# Nanobody edits against a cyclic nucleotide-binding domain-containing protein

Target, a cyclic nucleotide-binding domain-containing protein from an Acidobacteriota bacterium: MLTVLEKVEILQKVPLFRDVPTESLARIAAIAQEVALEPRKVLYKENAAADTMFVVLEGEISLVANGQERQKLGPHRVAGALALLASTPQPESAVALLPTVALEIDQQEFHDVMADDFNVTRGILRAVIRQMSAESQG

Starting nanobody: EVQLQESGGGLVQAGGSLRLSCAASGSISKFFLVGWYRQAPGKQREVVAVIISGNSTAYVDSVKGRFTISRDNAKNTVYLQMNSLKPEDTAVYYCNVAFDIVTGRDEWGKGTLVTVSS

Co-folded model of the target and the binder:
Amino acid sequence: MLTVLEKVEILQKVPLFRDVPTESLARIAAIAQEVALEPRKVLYKENAAADTMFVVLEGEISLVANGQERQKLGPHRVAGALALLASTPQPESAVALLPTVALEIDQQEFHDVMADDFNVTRGILRAVIRQMSAESQG
Amino acid sequence: EVQLQESGGGLVQAGGSLRLSCAASGSISKFFLVGWYRQAPGKQREVVAVIISGNSTAYVDSVKGRFTISRDNAKNTVYLQMNSLKPEDTAVYYCNVAFDIVTGRDEWGKGTLVTVSS
């Protein structure tokens, strides 16, 4: 079982949380639950409400839309984050391909953290903007 | 109902190769996930290799670089090419297919024994 400090160290490696100060990362770590996902476990389904996101610690998750794999996510990648932040339906299903360990983060609890600590919200916004800029150049 | 039959197991010396086959009684092109699993004596069944959406693969670390999963949709067959075999690869190998992402419904084969001697 991971300690809060260990969770903070992991979250620091996640691009989405890169600009979130360490003290604020502790608030995210506090709501993150370590989960073990067996191969073939479906984390969430395409077009479903975006209730959770998953930070991969170990293993591999596939993002699938219309029966087609769109992306593979390994350690320190996040499944479901953009739809969770925007409160829009998930554009892809997520399924574990291998034994996977992840941090599961609930949408409502994450929104509460963002509402209570603007440093979290600002850091997330900076990361999303950075990602959007990189994708436009590619 | 799809039925699966594995073949190709046997006794092989360490460093050797085997090719496992899994023949399906129906079209495998409609399955979203197909794969090989193994169960060593006294251990839980574990994933070895999978194919998702027909062309993307994933392998457990202990077999990366040594094993290759593939499929032939025309023959409704899934393959596992096992090279550089080690004694710790000794197990009963099972084929599994998952029908769709929504239900999680799947089918298992009966297994084929692979024994790797040192």
């Amino acid at each position: 079982m991971l300690t809060v400090l260990e969770k903070v160290e992991i979250l620091q490696k996640v691009p989405l949380f890169r600009d979130v100060p360490t003290e604020s990362l502790a608030r995210i770590a506090a709501i993150a639950q370590e989960v073990a996902l067996e191969p073939r476990k479906v984390l969430y389904k395409e077009n479903a409400a975006a209730d959770t996101m998953f930070v991969v610690l170990e293993g591999e998750i596939s993002l699938v839309a219309n029966g087609q794999e769109r992306q593979k996510l390994g350690p320190h990648r996040v499944a479901g984050a953009l739809a969770l932040l925007a409160s829009t339906p998930q554009p892809e299903s997520a399924v574990a391909l291998l034994p996977t360990v992840a941090l599961e983060i609930d949408q409502q609890e994450f929104h509460d953290v963002m509402a209570d600590d603007f440093n979290v919200t600002r850091g997330i916004l900076r990361a999303v903007i950075r990602q959007m800029s990189a994708e436009s150049q590619g | 109902e799809v039925q699966l039959q594995e073949s190709g197991g046997g006794l092989v010396q360490a460093g050797g190769s085997l090719r496992l086959s899994c023949a399906a009684s129906g079209s495998i092109s409609k399955f979203f996930l197909v794969g090989w699993y193994r169960q060593a004596p006294g251990k839980q069944r574990e994933v070895v290799a999978v194919i998702i959406s027909g062309n993307s693969t994933a392998y457990v670390d202990s077999v990366k670089g040594r094993f290759t999963i593939s499929r032939d949709n025309a023959k409704n067959t899934v393959y596992l090419q096992m090279n550089s075999l080690k004694p710790e690869d000794t197990a009963v190998y099972y084929c599994n297919v998952a029908f769709d992402i929504v239900t999680g419904r799947d089918e298992w084969g009966k297994g084929t024994l692979v024994t790797v001697s040192s």

Every structure here is a computed model, and every outcome is a predicted change in binding; nothing was measured.

## Step 1: L33Q + G54S

Numbering runs straight along each chain, not by an antibody scheme. The starting nanobody is the first reference. Its Leu33, in CDR1, packs against the target's Arg40. Gly54, in CDR2, has no steady contact with the target.

Assuming the binder acquires L33Q + G54S, the complex with the target is predicted to be much less stable. Gln33 only grazes the target's Arg40 and Leu97, and Ser54 makes slight contact with Glu69. Binder Ser53 also loses its packing on Gln68. A likely factor is that polar Gln33 replaces a greasy contact without gaining a hydrogen bond in return. The reference is unchanged.

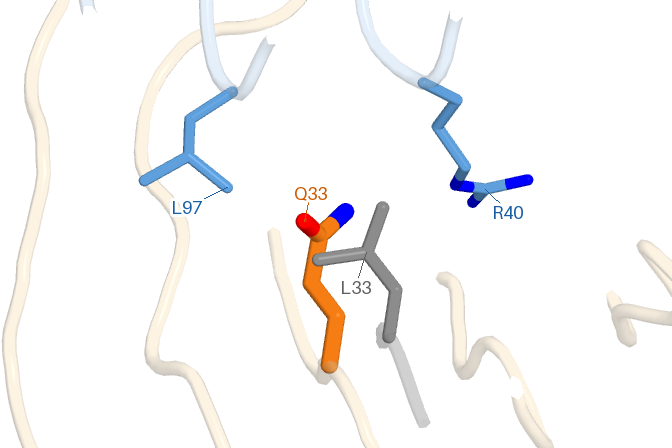
L33Q in close-up, with the old side chain in gray, the new one in orange and the target's Arg40 and Leu97 in blue. Throughout, dashed lines are the polar contacts of just the one model drawn; the description keeps to bonds found in a majority of the models.

## Step 2: L33P + S53G

Leu33 is edited again, this time alongside Ser53 in CDR2. Ser53 packs on the target's Gln68 and hydrogen-bonds to the backbone of Glu69.

Within the binder, the L33P + S53G change is predicted to decrease affinity for the target by a large margin. The model doesn't settle on a trustworthy placement for this variant, so there are no new contacts to interpret. One plausible reason is that Gly53 has no side chain to make the old hydrogen bond, while proline restricts the CDR1 backbone. The two effects can't be separated, and the reference stays put.

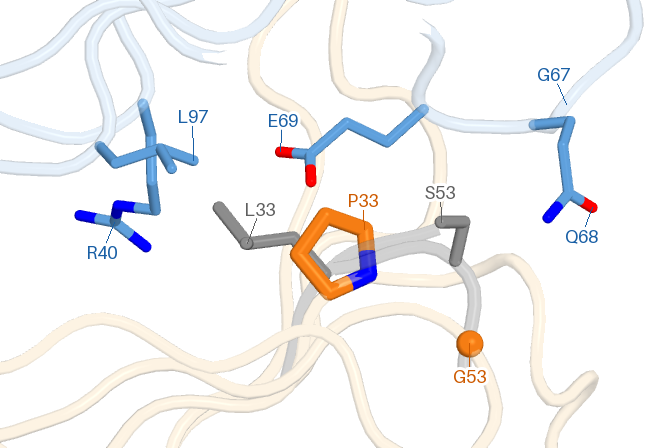
S53G and L33P laid onto the earlier design's pose, near the target's Arg40, Gly67, Gln68, Glu69 and Leu97.

## Step 3: V50I + A58L

Both residues are in CDR2 and face the same greasy patch of the target: Val50 packs on Leu97, and Ala58 on Leu97 and Leu98.

V50I + A58L is predicted to make binding much weaker. That may look odd, because Ile50 still packs on Leu97, and Leu58 keeps both leucines and adds Lys72. Ser53 even gains a hydrogen bond to the backbone of Gly67. The one listed loss is a backbone hydrogen bond from binder Val102 to Lys45. The contacts don't really explain so large a drop; extra bulk in an already filled area is a possibility. The reference remains the starting design.

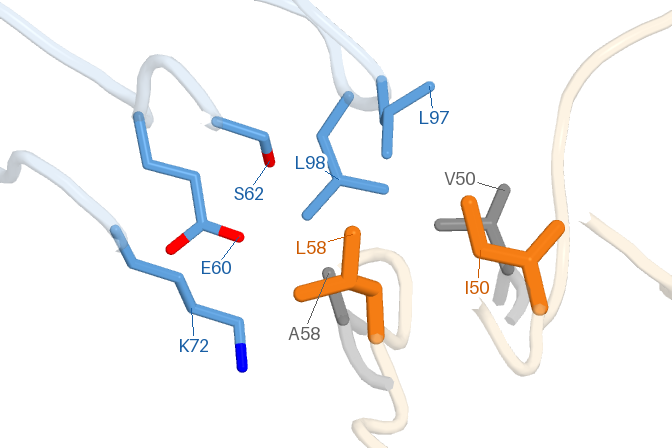
A58L and V50I beside the target's Glu60, Ser62, Lys72, Leu97 and Leu98.

## Step 4: L33F + I52V

Leu33 still packs on the target's Arg40. Ile52, in CDR2, packs on Leu97.

It would seem that L33F + I52V leaves predicted affinity for the target higher. Phe33 keeps Arg40 and reaches Val95 as well, while the smaller Val52 still packs on Leu97. The Val102 hydrogen bond to Lys45 is lost here too, so losing it doesn't rule out a better prediction. The broad aromatic ring probably helps by covering more of the target, though the edits came as a pair and neither can claim the gain alone. Both are carried forward in the new reference.

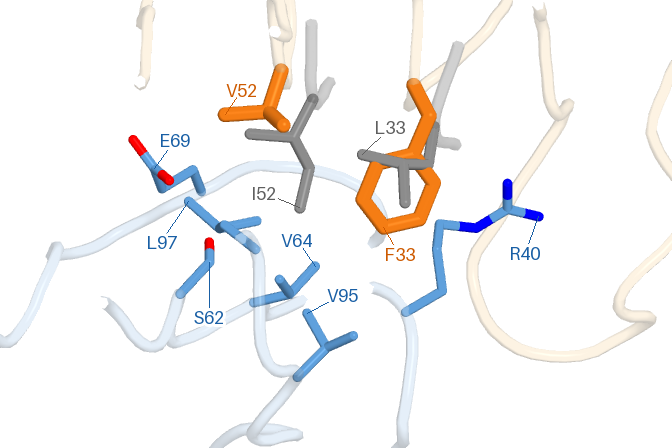
I52V and L33F near the target's Arg40, Ser62, Val64, Glu69, Val95 and Leu97.

## Step 5: V52I + A58R

This puts isoleucine back at position 52, where Val52 packs on the target's Leu97. It also swaps Ala58, which sits on Leu97 and Leu98, for a long, charged residue.

Assuming the binder acquires V52I + A58R, the complex is predicted to be less stable. Arg58 does form salt bridges with the target's Glu60 and Glu69, but it also lies close to Lys72, which carries the same charge, and it gives up Leu97. Elsewhere, Phe33 loses Val95 and Ser56 loses its hydrogen bond to Lys72. Repulsion from Lys72 may offset some of the new attraction. Neither edit is kept.

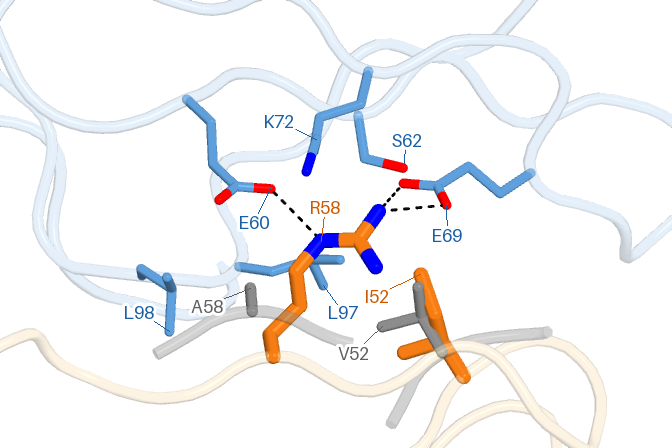
A58R and V52I among the target's Glu60, Ser62, Glu69, Lys72, Leu97 and Leu98.

## Step 6: R105G + D106W

These neighbors are in CDR3. Arg105 has only slight contact with the target's Arg40, whereas Asp106 forms a salt bridge with it.

Within the binder, the R105G + D106W change is predicted to decrease affinity for the target sharply. Trp106 packs on Arg40, and the framework residue Tyr37 gains a hydrogen bond to it, but the salt bridge is gone and Phe33 no longer packs on Val95. The likely problem is that tryptophan has no negative charge to pair with arginine. The reference from step 4 stands.

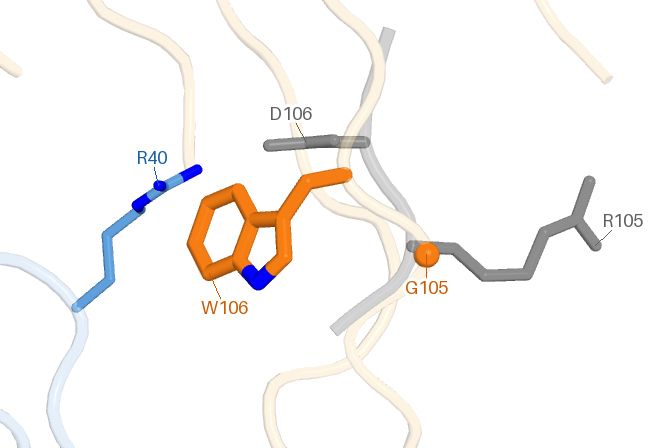
D106W and R105G next to the target's Arg40.

## Step 7: F32Y + Y59R

Phe32, in CDR1, packs on the target's Val64 and Gly67. Tyr59, in CDR2, has only a light touch on Leu98.

F32Y + Y59R is predicted to make binding much weaker. Tyr32 leaves Val64 and Gly67 for faint contact with Arg40 and Val95, and Arg59 touches Leu98 no more than tyrosine did. Phe33 loses Val95, and Ser53 loses its hydrogen bond to the backbone of Glu69. Tyrosine's added hydroxyl may be a poor fit for the greasy spot that Phe32 occupies. Both edits are dropped.

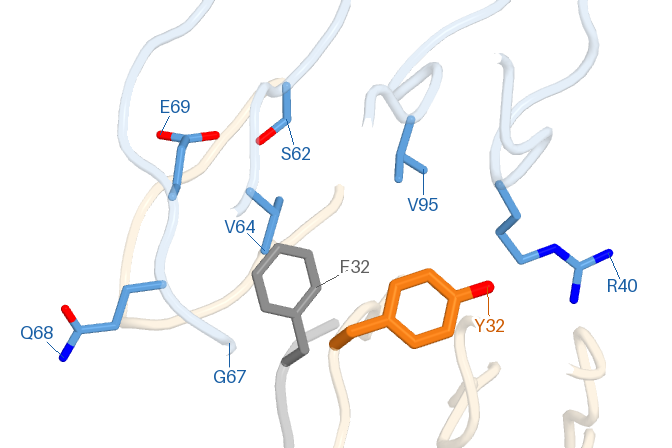
F32Y near the target's Arg40, Ser62, Val64, Gly67, Gln68, Glu69 and Val95.

## Step 8: F32L + V52N

Phe32, on Val64 and Gly67, changes again, together with Val52, on Leu97.

It would seem that F32L + V52N leaves predicted affinity for the target far lower. Leu32 holds on to Val64 but not Gly67. Asn52 trades Leu97 for packing and a hydrogen bond at Glu69, while Ser53 loses its own contacts with Glu69 and Phe33 loses Arg40. The polar asparagine probably suits Leu97 less well than valine does. The reference doesn't move.

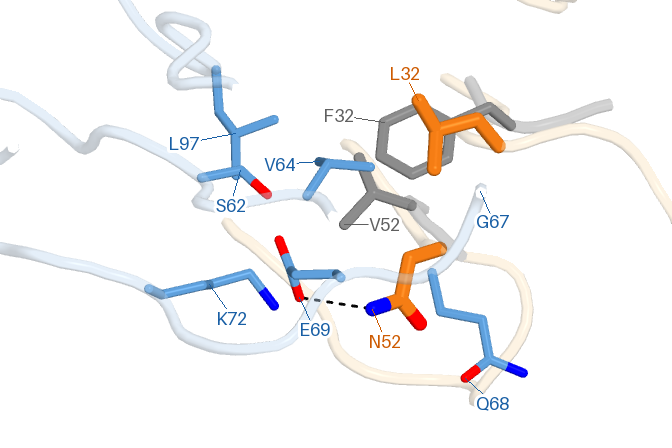
F32L and V52N around the target's Ser62, Val64, Gly67, Gln68, Glu69, Lys72 and Leu97.

## Step 9: F32P + D106E

Phe32 is still the residue on Val64 and Gly67, and Asp106 still pairs with Arg40.

Assuming the binder acquires F32P + D106E, the complex is predicted to be much less stable. Glu106 keeps the salt bridge, as its matching charge would suggest. Pro32, however, barely meets Gly67 and loses Val64, and Phe33 drops Val95. Proline's smaller, non-aromatic side chain is a likely contributor, though a cost from D106E can't be excluded. Neither edit goes forward.

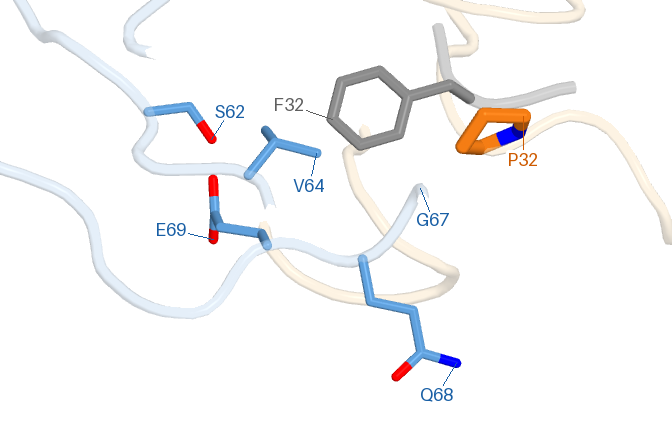
F32P near the target's Ser62, Val64, Gly67, Gln68 and Glu69.

## Step 10: S53H + T57Q

Ser53 packs on the target's Glu69 and hydrogen-bonds to its backbone. Thr57, also in CDR2, uses its own backbone to hydrogen-bond to Lys72.

Within the binder, the S53H + T57Q change is predicted to decrease affinity for the target. His53 packs on Gln68 but doesn't replace the hydrogen bond at Glu69. Gln57 keeps its link to Lys72, which is unsurprising for a bond made by the backbone. The lost hydrogen bond at position 53 is the clearest candidate cause. The reference is still the step 4 design.

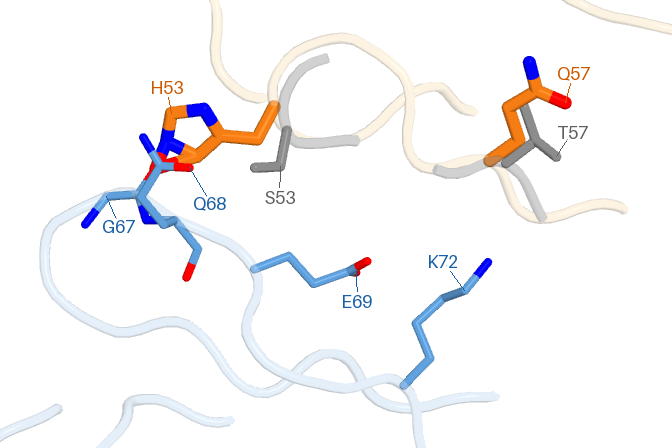
S53H and T57Q beside the target's Gly67, Gln68, Glu69 and Lys72.

## Step 11: F32Y + I101Y

F32Y returns with a different partner. Phe32 packs on Val64 and Gly67; Ile101, in CDR3, packs on Val95.

F32Y + I101Y is predicted to make binding weaker. Tyr32 now hydrogen-bonds to the backbone of Arg40 and packs on Val42 and Val95, while Tyr101 moves to Val42. Against that, Phe33 loses Val95, the framework residue Val47 loses Leu98, and Ser53 loses its hydrogen bond to Glu69. The new contacts apparently don't repay the disrupted ones. Both edits are set aside.

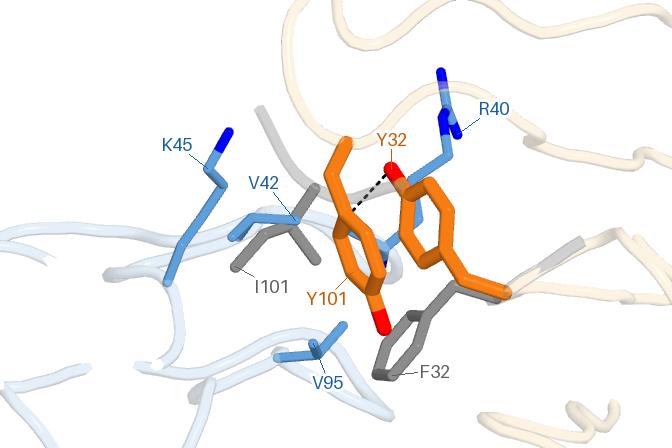
F32Y and I101Y, with the old binder laid onto the new pose, near the target's Arg40, Val42, Lys45 and Val95.

## Step 12: N55G + A98L

Asn55, in CDR2, has no steady contact with the target. Ala98, in CDR3, just touches Arg40.

It would seem that N55G + A98L leaves predicted affinity for the target lower. Leu98 of the binder does pack on Arg40, but Val47 loses the target's Leu98, and Ser53 loses both its packing and its hydrogen bond at Glu69. Perhaps the bulkier residue at 98 shifts its surroundings; N55G could equally be involved. The reference is unchanged.

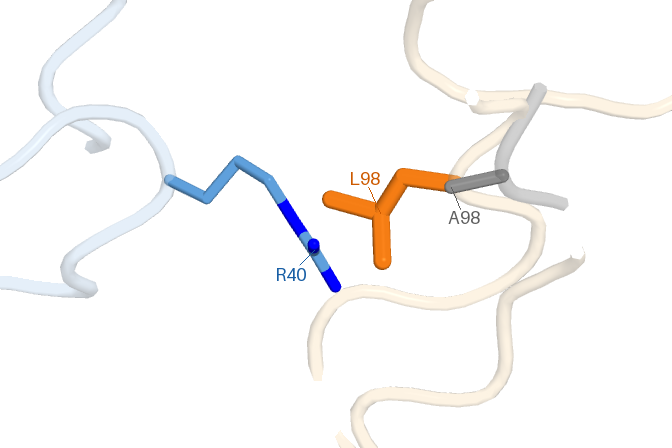
A98L next to the target's Arg40.

## Step 13: Y59I + G104Y

Tyr59 brushes the target's Leu98, and Gly104, in CDR3, brushes Arg40.

Assuming the binder acquires Y59I + G104Y, the complex is predicted to be about as stable as before. Ile59 has the same light touch on Leu98, and Tyr104 meets Val42 only slightly. Phe33 loses Val95, yet the prediction hardly shifts. Both sites seem to sit at the edge of the interface, where side chains matter less. With no gain, the edits aren't carried forward.

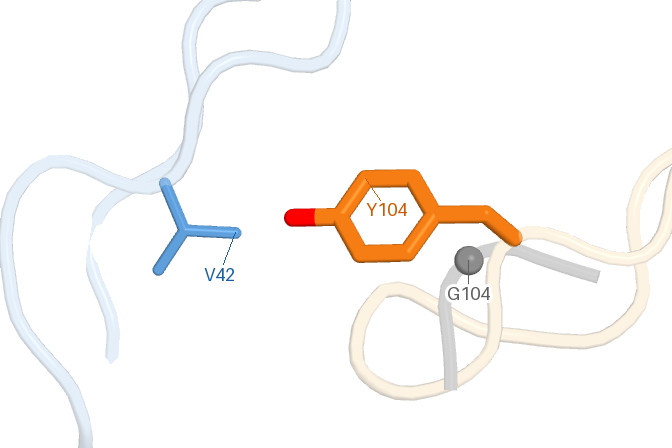
G104Y near the target's Val42.

## Step 14: S53N + G54S

Ser53 packs on Glu69 and hydrogen-bonds to its backbone, while Gly54 makes no steady contact. G54S has appeared before, paired with L33Q.

Within the binder, the S53N + G54S change is predicted to increase affinity for the target. Asn53 hydrogen-bonds to the backbones of both Gly67 and Glu69 and packs on Gln68. Ser54 hydrogen-bonds to Glu69, and Val52 now packs there too. Ser56 gives up its hydrogen bond to Lys72. Small polar side chains plausibly suit this polar stretch, but the pair can't be split. Both edits join L33F and I52V in the new reference.

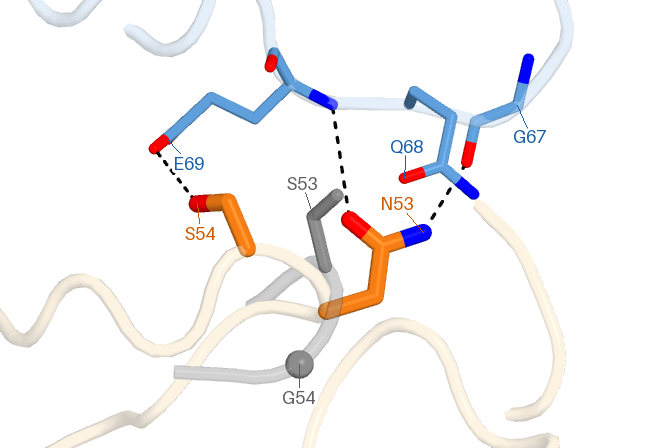
S53N and G54S beside the target's Gly67, Gln68 and Glu69.

## Step 15: A98L + V102I

Ala98 just touches Arg40, and Val102, in CDR3, has no steady contact.

A98L + V102I is predicted to make binding weaker. Ile102 packs on Lys45 and hydrogen-bonds to it through its backbone, but Leu98 finds no steady partner. Ser54 loses its hydrogen bond to Glu69, and Ile101 loses Val95. Those losses plausibly outweigh the gain at Lys45. The step 14 design remains the reference.

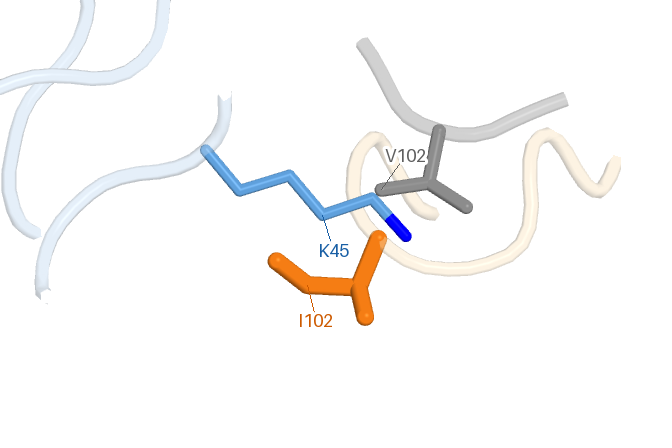
V102I, with the old binder laid onto the new pose, near the target's Lys45.

## The best design

The best design overall is the one from step 14, carrying L33F + I52V + S53N + G54S, and it is predicted to bind far better than the start: EVQLQESGGGLVQAGGSLRLSCAASGSISKFFFVGWYRQAPGKQREVVAVIVNSNSTAYVDSVKGRFTISRDNAKNTVYLQMNSLKPEDTAVYYCNVAFDIVTGRDEWGKGTLVTVSS

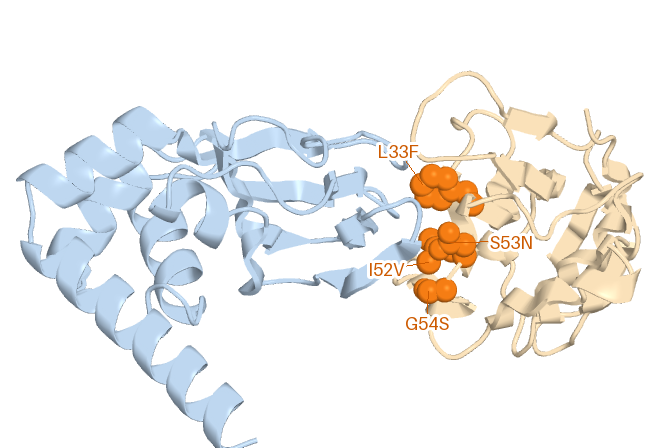
The whole final complex, with the target in pale blue, the binder in pale orange and the side chains that differ from the start as orange spheres.

## What this target wants from a binder

The predictions favor aromatic, greasy side chains in CDR1. Phe32 covers Val64, and every replacement tried there did worse, always with a partner edit. Phe33 reaches Arg40, Val95 and Leu97; glutamine and proline fared badly at that position.

In CDR2, keep compact greasy residues over Leu97 and Leu98: valine at 52 and alanine at 58. Larger residues at 58 did worse, even when they added contacts. Next door, positions 53 and 54 favor small polar side chains that can hydrogen-bond around Gly67 and Glu69. Asparagine with serine is the best pair seen, while glycine and histidine at 53 came with losses.

In CDR3, keep a negative charge at 106 for Arg40. Aspartate is the safe choice, since glutamate was tried only beside F32P. Ile101 supports the greasy side near Val95, and leucine at 98 did worse in both pairings.

Above all, avoid judging an edit by its new contacts alone: several variants gained some and were still predicted to bind less well.